Designing a minibinder against a halobacterial NUDIX domain-containing protein

This site on a NUDIX domain-containing protein from Halobacteria posed a problem of mixed chemistry. Clustered glutamates lay near arginines, exposed glycine backbone and patches of leucine and tyrosine. Burying a charge costs it its water, so a binder had to cover nonpolar surface without stranding polar groups.

Target sequence: MPEEVNRETVERRRDRLLDEYGEVRITEEREIVDAEKFPQLRALSRDGYTGGAYAWVVRRPEQAAALTESMPDEVNEGAAVLMILGRGGERWGLAGGGREDCETYEEAAVREVHEETGVDCDLTDLFLIRHRVATSDGDHGERLHTLSVFFDAEYSGGHVEIQPGELNGAAWFERPPARLYPENAYRAAAFWDDFETDGDPLAEYGE

Starting minibinder, 72 residues: MSVEERLEALEERIEALRTGKRDPDVIQDAINRLKEIRREYPGDPEVQAVVKELLRQARKMMWRVLFDPKYR

Computed backbone of the complex, before any changes:
Amino acid sequence: MPEEVNRETVERRRDRLLDEYGEVRITEEREIVDAEKFPQLRALSRDGYTGGAYAWVVRRPEQAAALTESMPDEVNEGAAVLMILGRGGERWGLAGGGREDCETYEEAAVREVHEETGVDCDLTDLFLIRHRVATSDGDHGERLHTLSVFFDAEYSGGHVEIQPGELNGAAWFERPPARLYPENAYRAAAFWDDFETDGDPLAEYGE
Amino acid sequence: MSVEERLEALEERIEALRTGKRDPDVIQDAINRLKEIRREYPGDPEVQAVVKELLRQARKMMWRVLFDPKYR
Repeated sequence: MPEEVNRETVERRRDRLLDEYGEVRITEEREIVDAEKFPQLRALSRDGYTGGAYAWVVRRPEQAAALTESMPDEVNEGAAVLMILGRGGERWGLAGGGREDCETYEEAAVREVHEETGVDCDLTDLFLIRHRVATSDGDHGERLHTLSVFFDAEYSGGHVEIQPGELNGAAWFERPPARLYPENAYRAAAFWDDFETDGDPLAEYGE
Repeated sequence: MSVEERLEALEERIEALRTGKRDPDVIQDAINRLKEIRREYPGDPEVQAVVKELLRQARKMMWRVLFDPKYR
């Protein structure tokens, strides 16, 4: 029988999130990882890596008034979402990253948003849990369990100051970016009236 | 070669990876060497603190390279 690396830990943490936040969209995704890549993922998993956390950070117009007072009046007319463009990336996505040490996913989300962008935020809700199970192609040995956890958040302070060498950019989007990671499409469609999507790539993984 | 010199060399390598080409095999080699130092100096709190921080940075980088497509 395959060894289920970190399954009990991941399930306990998932269950805590469901208990605290109530009904949340969950996917359970099985991934086959290239044989070249799998040993490095296994090493991370056995070192205690169990996934990461990301945040949909919203800034309301009144929260930006002091930040934008020298700009034209038509700037900052609507709520905006903090998005990042990773180094070398072509698509805008959410700030976030791996959970570290003994922190909660909530702590990881807030920490990573600040580290990557300089922005402070307060989490308000949880909108998606992706439970991911990775295996190697052609091998029966191990299944590696992680969570990717996605929060709603409100801007609470700071100005964009990107971490050099990590991001190409960060910006507040009042309208959807032309290039967005597809896994964020369902949240974007719920937030922006003028966002059009070809579908939700995660819809097939629902429970 | 002193442990301080080994740690300075690893710190420089991690910074070069962060700002340059992030080869997963090179990152893993750095992680492995940090784990060796951790085992060699179990009673030295200054070494343990530096190793802990460098491991944190290297593992974060590995995650970003392998599994966070916004950082490719």

All structures here were computed models, and the binding outcomes were predicted from them rather than measured. Each design was made from the template, meaning the best binder up to that point.

The first design combined K60->I and D68->L, and its predicted binding was far worse than the template's. On helix 3, K60 had formed salt bridges with target E112 and E115, while D68 in the following loop had hydrogen-bonded to target Y54. Hydrocarbon side chains can do neither job, a plausible cause, but the variant could not be placed reliably on the target and neither change was isolated. Both were dropped.

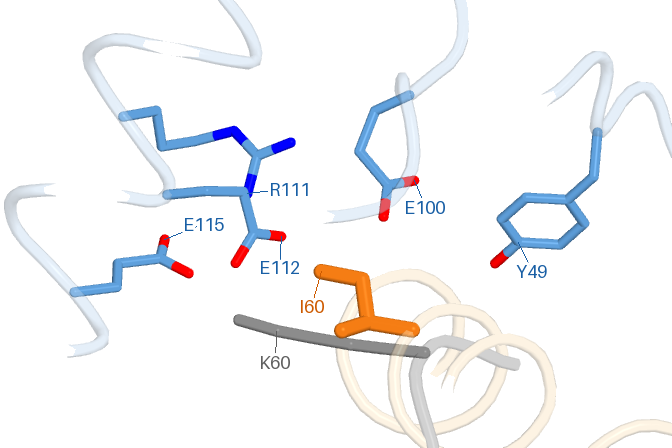
K60->I near target E112 and E115, with the old side chain gray, the new one orange and target residues blue. Only one of the repeated predictions is pictured each time, with dashes for its possible hydrogen bonds; the text counts only contacts that most of the models share.

Q28->R with K70->G left predicted binding where it was. On helix 2, Q28 had only grazed target Q40 and A43, whereas arginine rested against Q40. Loop residue 70 gave up target I84, Y181 and G96 for a backbone hydrogen bond to target R130. The binder shifted and made new contacts elsewhere, perhaps offsetting the losses. The template stayed, as it did after every tie.

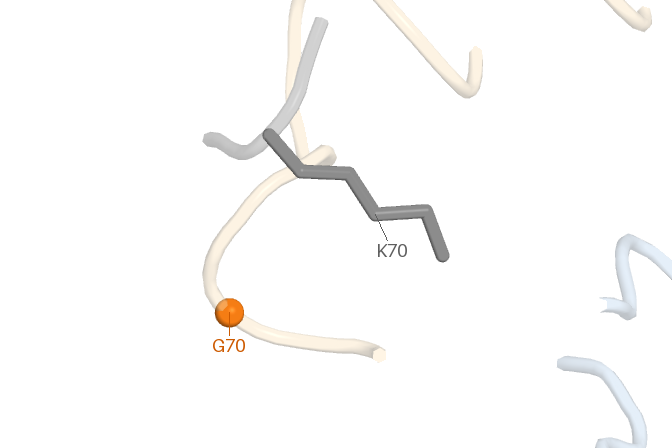
K70->G, with the old binder laid onto the new pose.

With K52->T and R64->N on helix 3, binding was expected to be comparable. K52 had hardly reached target D101, so it had little to lose. R64 had formed salt bridges with target E112, E116 and E166, and asparagine kept only a hydrogen bond to E166. Those bridges may have barely repaid the cost of shedding water.

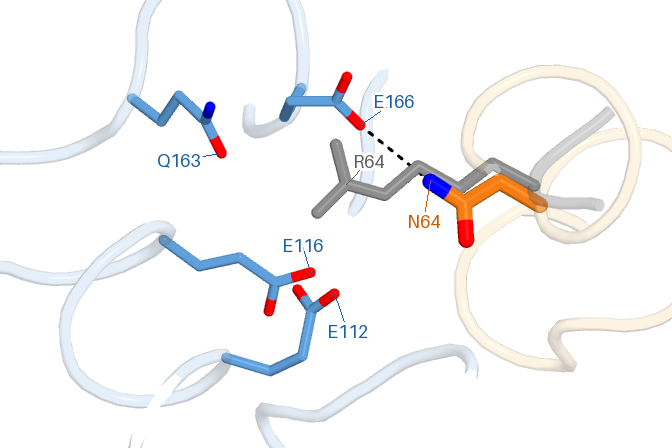
R64->N beside target E112, E116, Q163 and E166.

Modelled binding after R18->K and L66->Y was worse than the template's. On helix 1, lysine retained the backbone hydrogen bond to target R87 but lost the bond to target P164. On helix 3, L66 had lain against target K37 and Q40. Tyrosine touched target K37 and L41 and hydrogen-bonded to Q40, while binder M62 lost its contact with Q40. Either the missing bond or the bulkier ring could have been responsible, and neither change was kept.

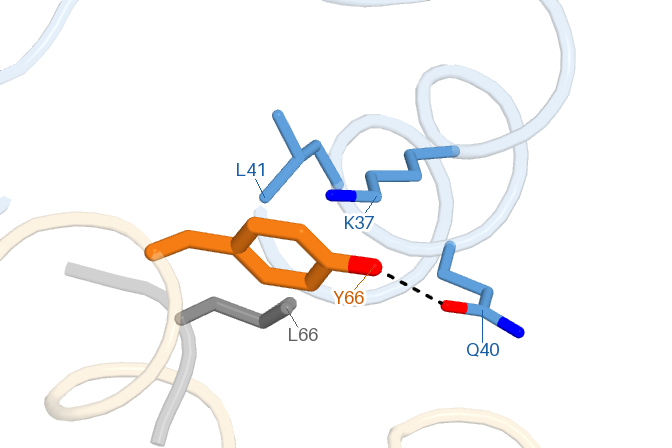
L66->Y among target K37, Q40 and L41.

K21->E, placed in the template, made no real difference to predicted binding. This loop residue only brushed target R87 with either charge, probably too lightly for the reversal to matter.

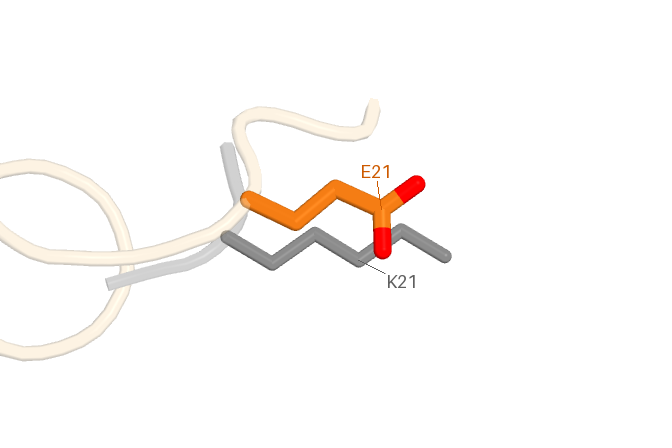
K21->E in close-up.

With R64->A alone, binding was again predicted to be comparable. Alanine had no lasting target contact, so the bridges to target E112, E116 and E166 all disappeared. Binder Y71 gained a hydrogen bond to target E166, and binder F67 left target L41. However well connected it looked, the arginine appeared dispensable in this template.

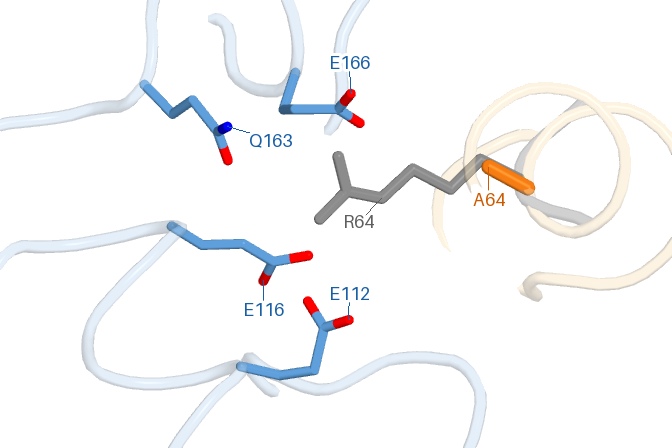
R64->A beside target E112, E116, Q163 and E166.

Predicted binding after Y71->T was better than the template's. In the terminal loop, tyrosine had rested on target G86 and E166 and hydrogen-bonded to target E116. Threonine instead lay against target Y54 and hydrogen-bonded to target R132 and, through its backbone, target R130. Binder R72 also reached target Y54 and I84. The smaller residue seemingly let the tail settle differently, and this design became the template.

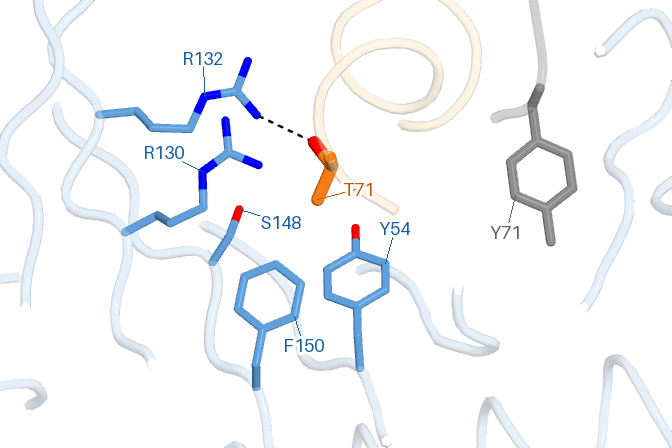
Y71->T near target Y54, R130 and R132, with the old binder laid onto the new pose.

W63->A with R64->G left computed binding about level with the new template. On helix 3, tryptophan had covered target L44, Y49, G51 and G98 and hydrogen-bonded to target Y54. Alanine kept only Y49, and glycine lost the arginine's contacts. Binder F67 moved onto target L44 and Y49, possibly compensating, though the contacts did not fully explain why so much could be removed.

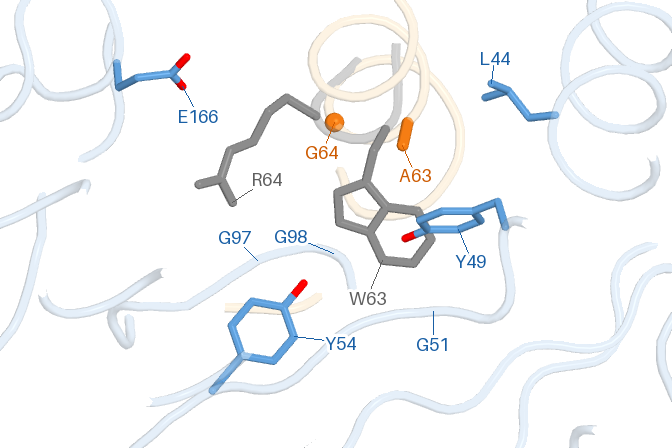
W63->A and R64->G near target L44, Y49, Y54, G98 and E166.

With D25->N, binding was expected to be similar. Acid and amide both hydrogen-bonded from helix 2 to target Q40, suggesting that this contact did not need a charge.

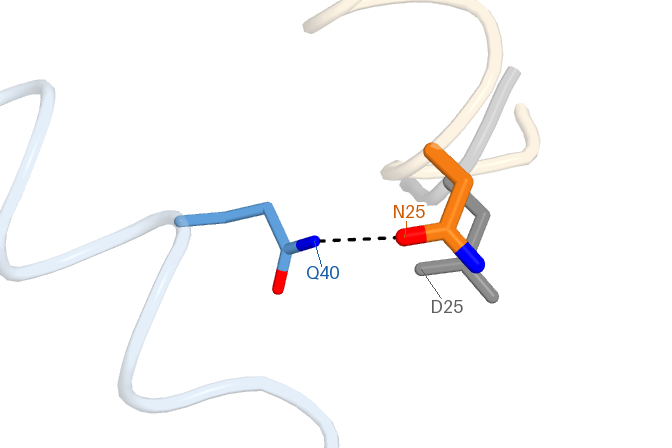
D25->N beside target Q40.

Binding after L66->P was predicted to be far worse than the template's. Leucine had nestled against target K37, Q40 and L41, while the proline variant had no dependable bound arrangement. Proline lacks the backbone NH that a helix uses, so it probably distorted the end of helix 3 as well as removing that packing. It was discarded.

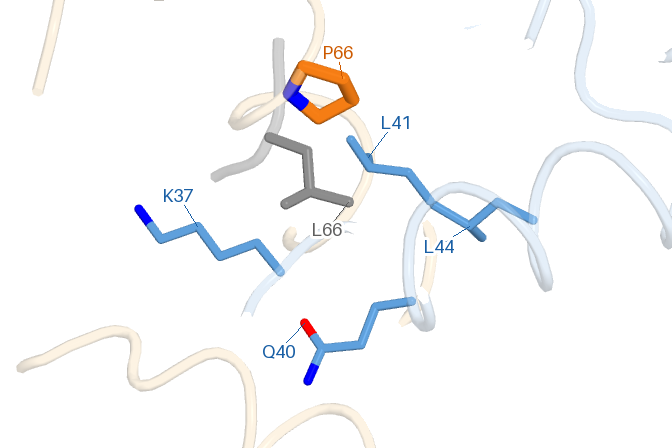
L66->P near target K37, Q40, L41 and L44.

F67->D with T71->F shifted predicted binding favorably. At the end of helix 3, F67 had touched target L41, R132 and T146. Aspartate kept L41, added packing and a hydrogen bond with target Y49, and formed a salt bridge with R132, despite the like charge of target E31 nearby. F71 traded threonine's contacts for packing against target G86, E166 and L167, close to where tyrosine had been. Binder K70 gained target I84, G93 and Y181 as binder R72 lost contacts. The credit could not be divided, and both changes entered the template.

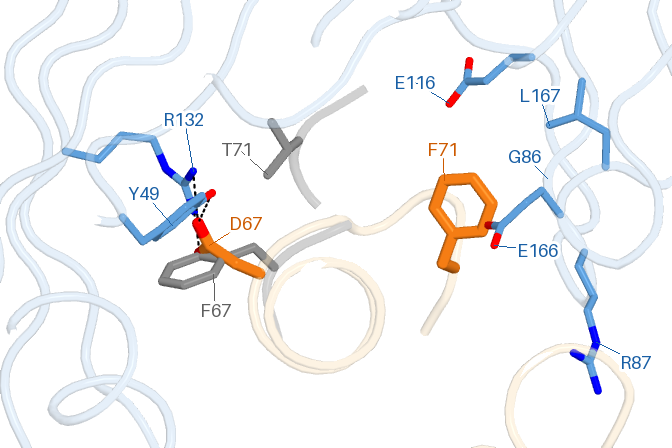
F67->D and T71->F near target Y49, G86, R132, E166 and L167, with the old binder laid onto the new pose.

With L66->Q, binding was expected to be poorer. Of leucine's target partners K37, Q40 and L41, glutamine held only K37, and binder P24 lost its backbone bond to Q40. Glutamine suits a helix, so this pointed to a need for nonpolar packing. Leucine stayed.

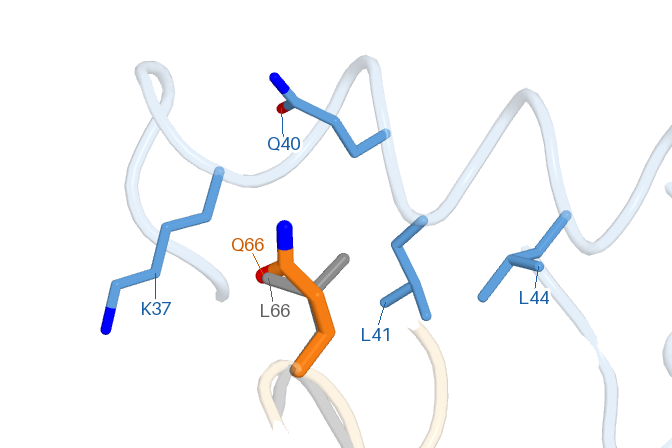
L66->Q near target K37, Q40, L41 and L44.

Computed binding after P24->S was better than the template's. Near the start of helix 2, proline had offered just a backbone hydrogen bond to target Q40. Serine bonded to both target K37 and Q40, and binder D68 regained its bond to target Y54. A small hydroxyl plausibly suited the polar edge of the patch under binder L66. Serine was carried forward.

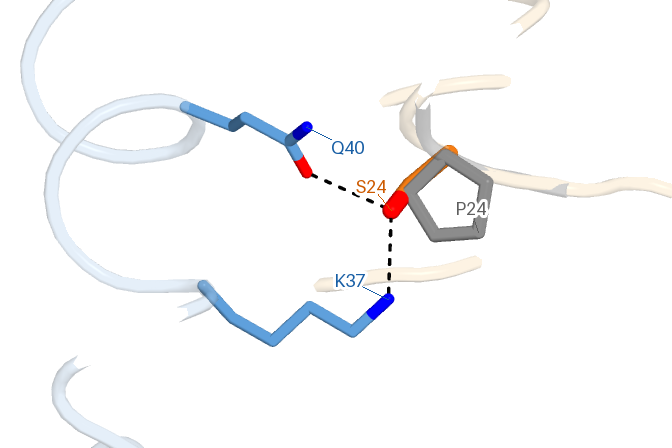
P24->S beside target K37 and Q40.

K35->L with R64->L shifted predicted binding unfavorably. Helix 2 lost its salt bridge to target D47, and L64 merely skimmed target E166 where arginine had bridged the glutamate cluster. The binder moved, and its D67 lost the hydrogen bond to target Y49. Earlier tolerance at position 64 cast suspicion on losing K35, but leucine among carboxylates might also cost more than asparagine, alanine or glycine. Neither change was kept.

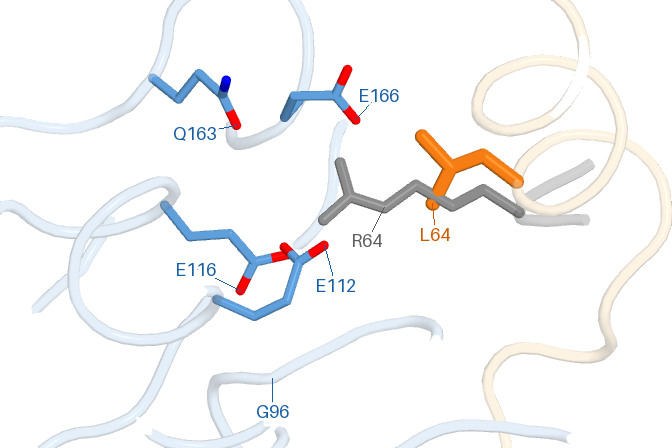
R64->L near target G96, E112, E116, Q163 and E166.

With R59->K and W63->Y on helix 3, binding was expected to be better. Lysine preserved arginine's packing against target L44 and D47 and its salt bridge with D47. Tyrosine covered target Y49, G97 and G98 as tryptophan had, and added a hydrogen bond to the G98 backbone. That bond may have helped, although the changes were not separated, and binder R18 and D68 each lost a hydrogen bond. The pair joined the template.

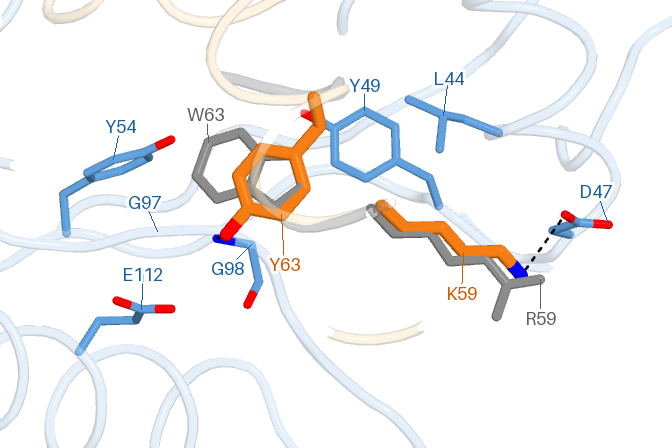
R59->K and W63->Y near target L44, D47, Y49, G97 and G98.

Predicted binding after D67->K was worse than the template's. Lysine still touched target L41 and Y49 and gained a salt bridge with target E31, but it lost the hydrogen bond to Y49 and faced target R132 with a like charge. Binder Y63 also lost its bond to target G98. Pairing with R132 seemed more useful than pairing with E31, and aspartate stayed.

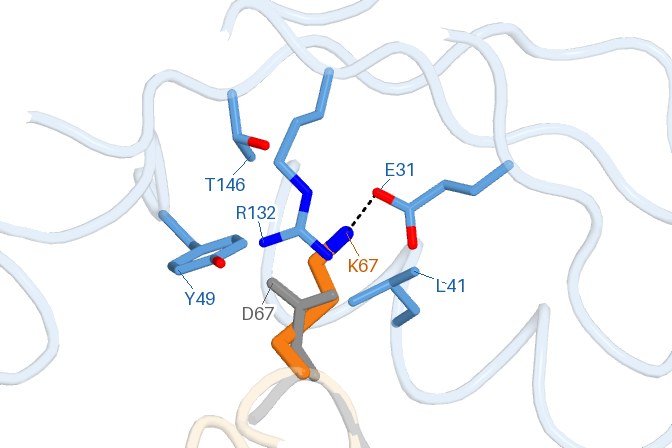
D67->K among target E31, L41, Y49 and R132.

The best design overall carried P24->S, R59->K, W63->Y, F67->D and Y71->F, and was predicted to bind far better than the start, with a confidently modelled interface.

Final sequence: MSVEERLEALEERIEALRTGKRDSDVIQDAINRLKEIRREYPGDPEVQAVVKELLRQAKKMMYRVLDDPKFR

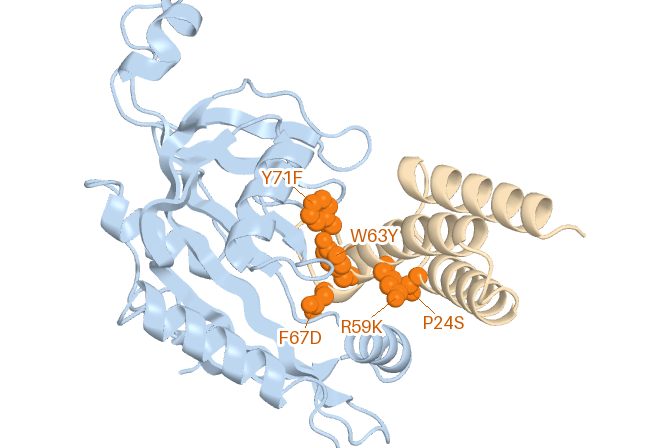
The final complex, with the target pale blue, the binder pale orange and side chains that differ from the start as orange spheres.

The predictions favored an interface carried by helix 3 and its trailing loop. They favored leucine at binder position 66 against target K37, Q40 and L41, with serine at binder position 24 bonding to that patch's edge. At binder position 67, an acid facing target R132 beat a base. With support only from paired changes, they also favored binder Y63 over target G97 and G98, binder F71 against target G86 and L167, and lysines at binder positions 35, 59 and 60 facing target D47, E112 and E115. Binder positions 21, 25 and 64 were more forgiving. The changes to avoid were proline or glutamine at 66 and lysine at 67 and, less certainly, tyrosine at 66 or large aliphatic side chains in place of the charges at 35, 60, 64 and 68.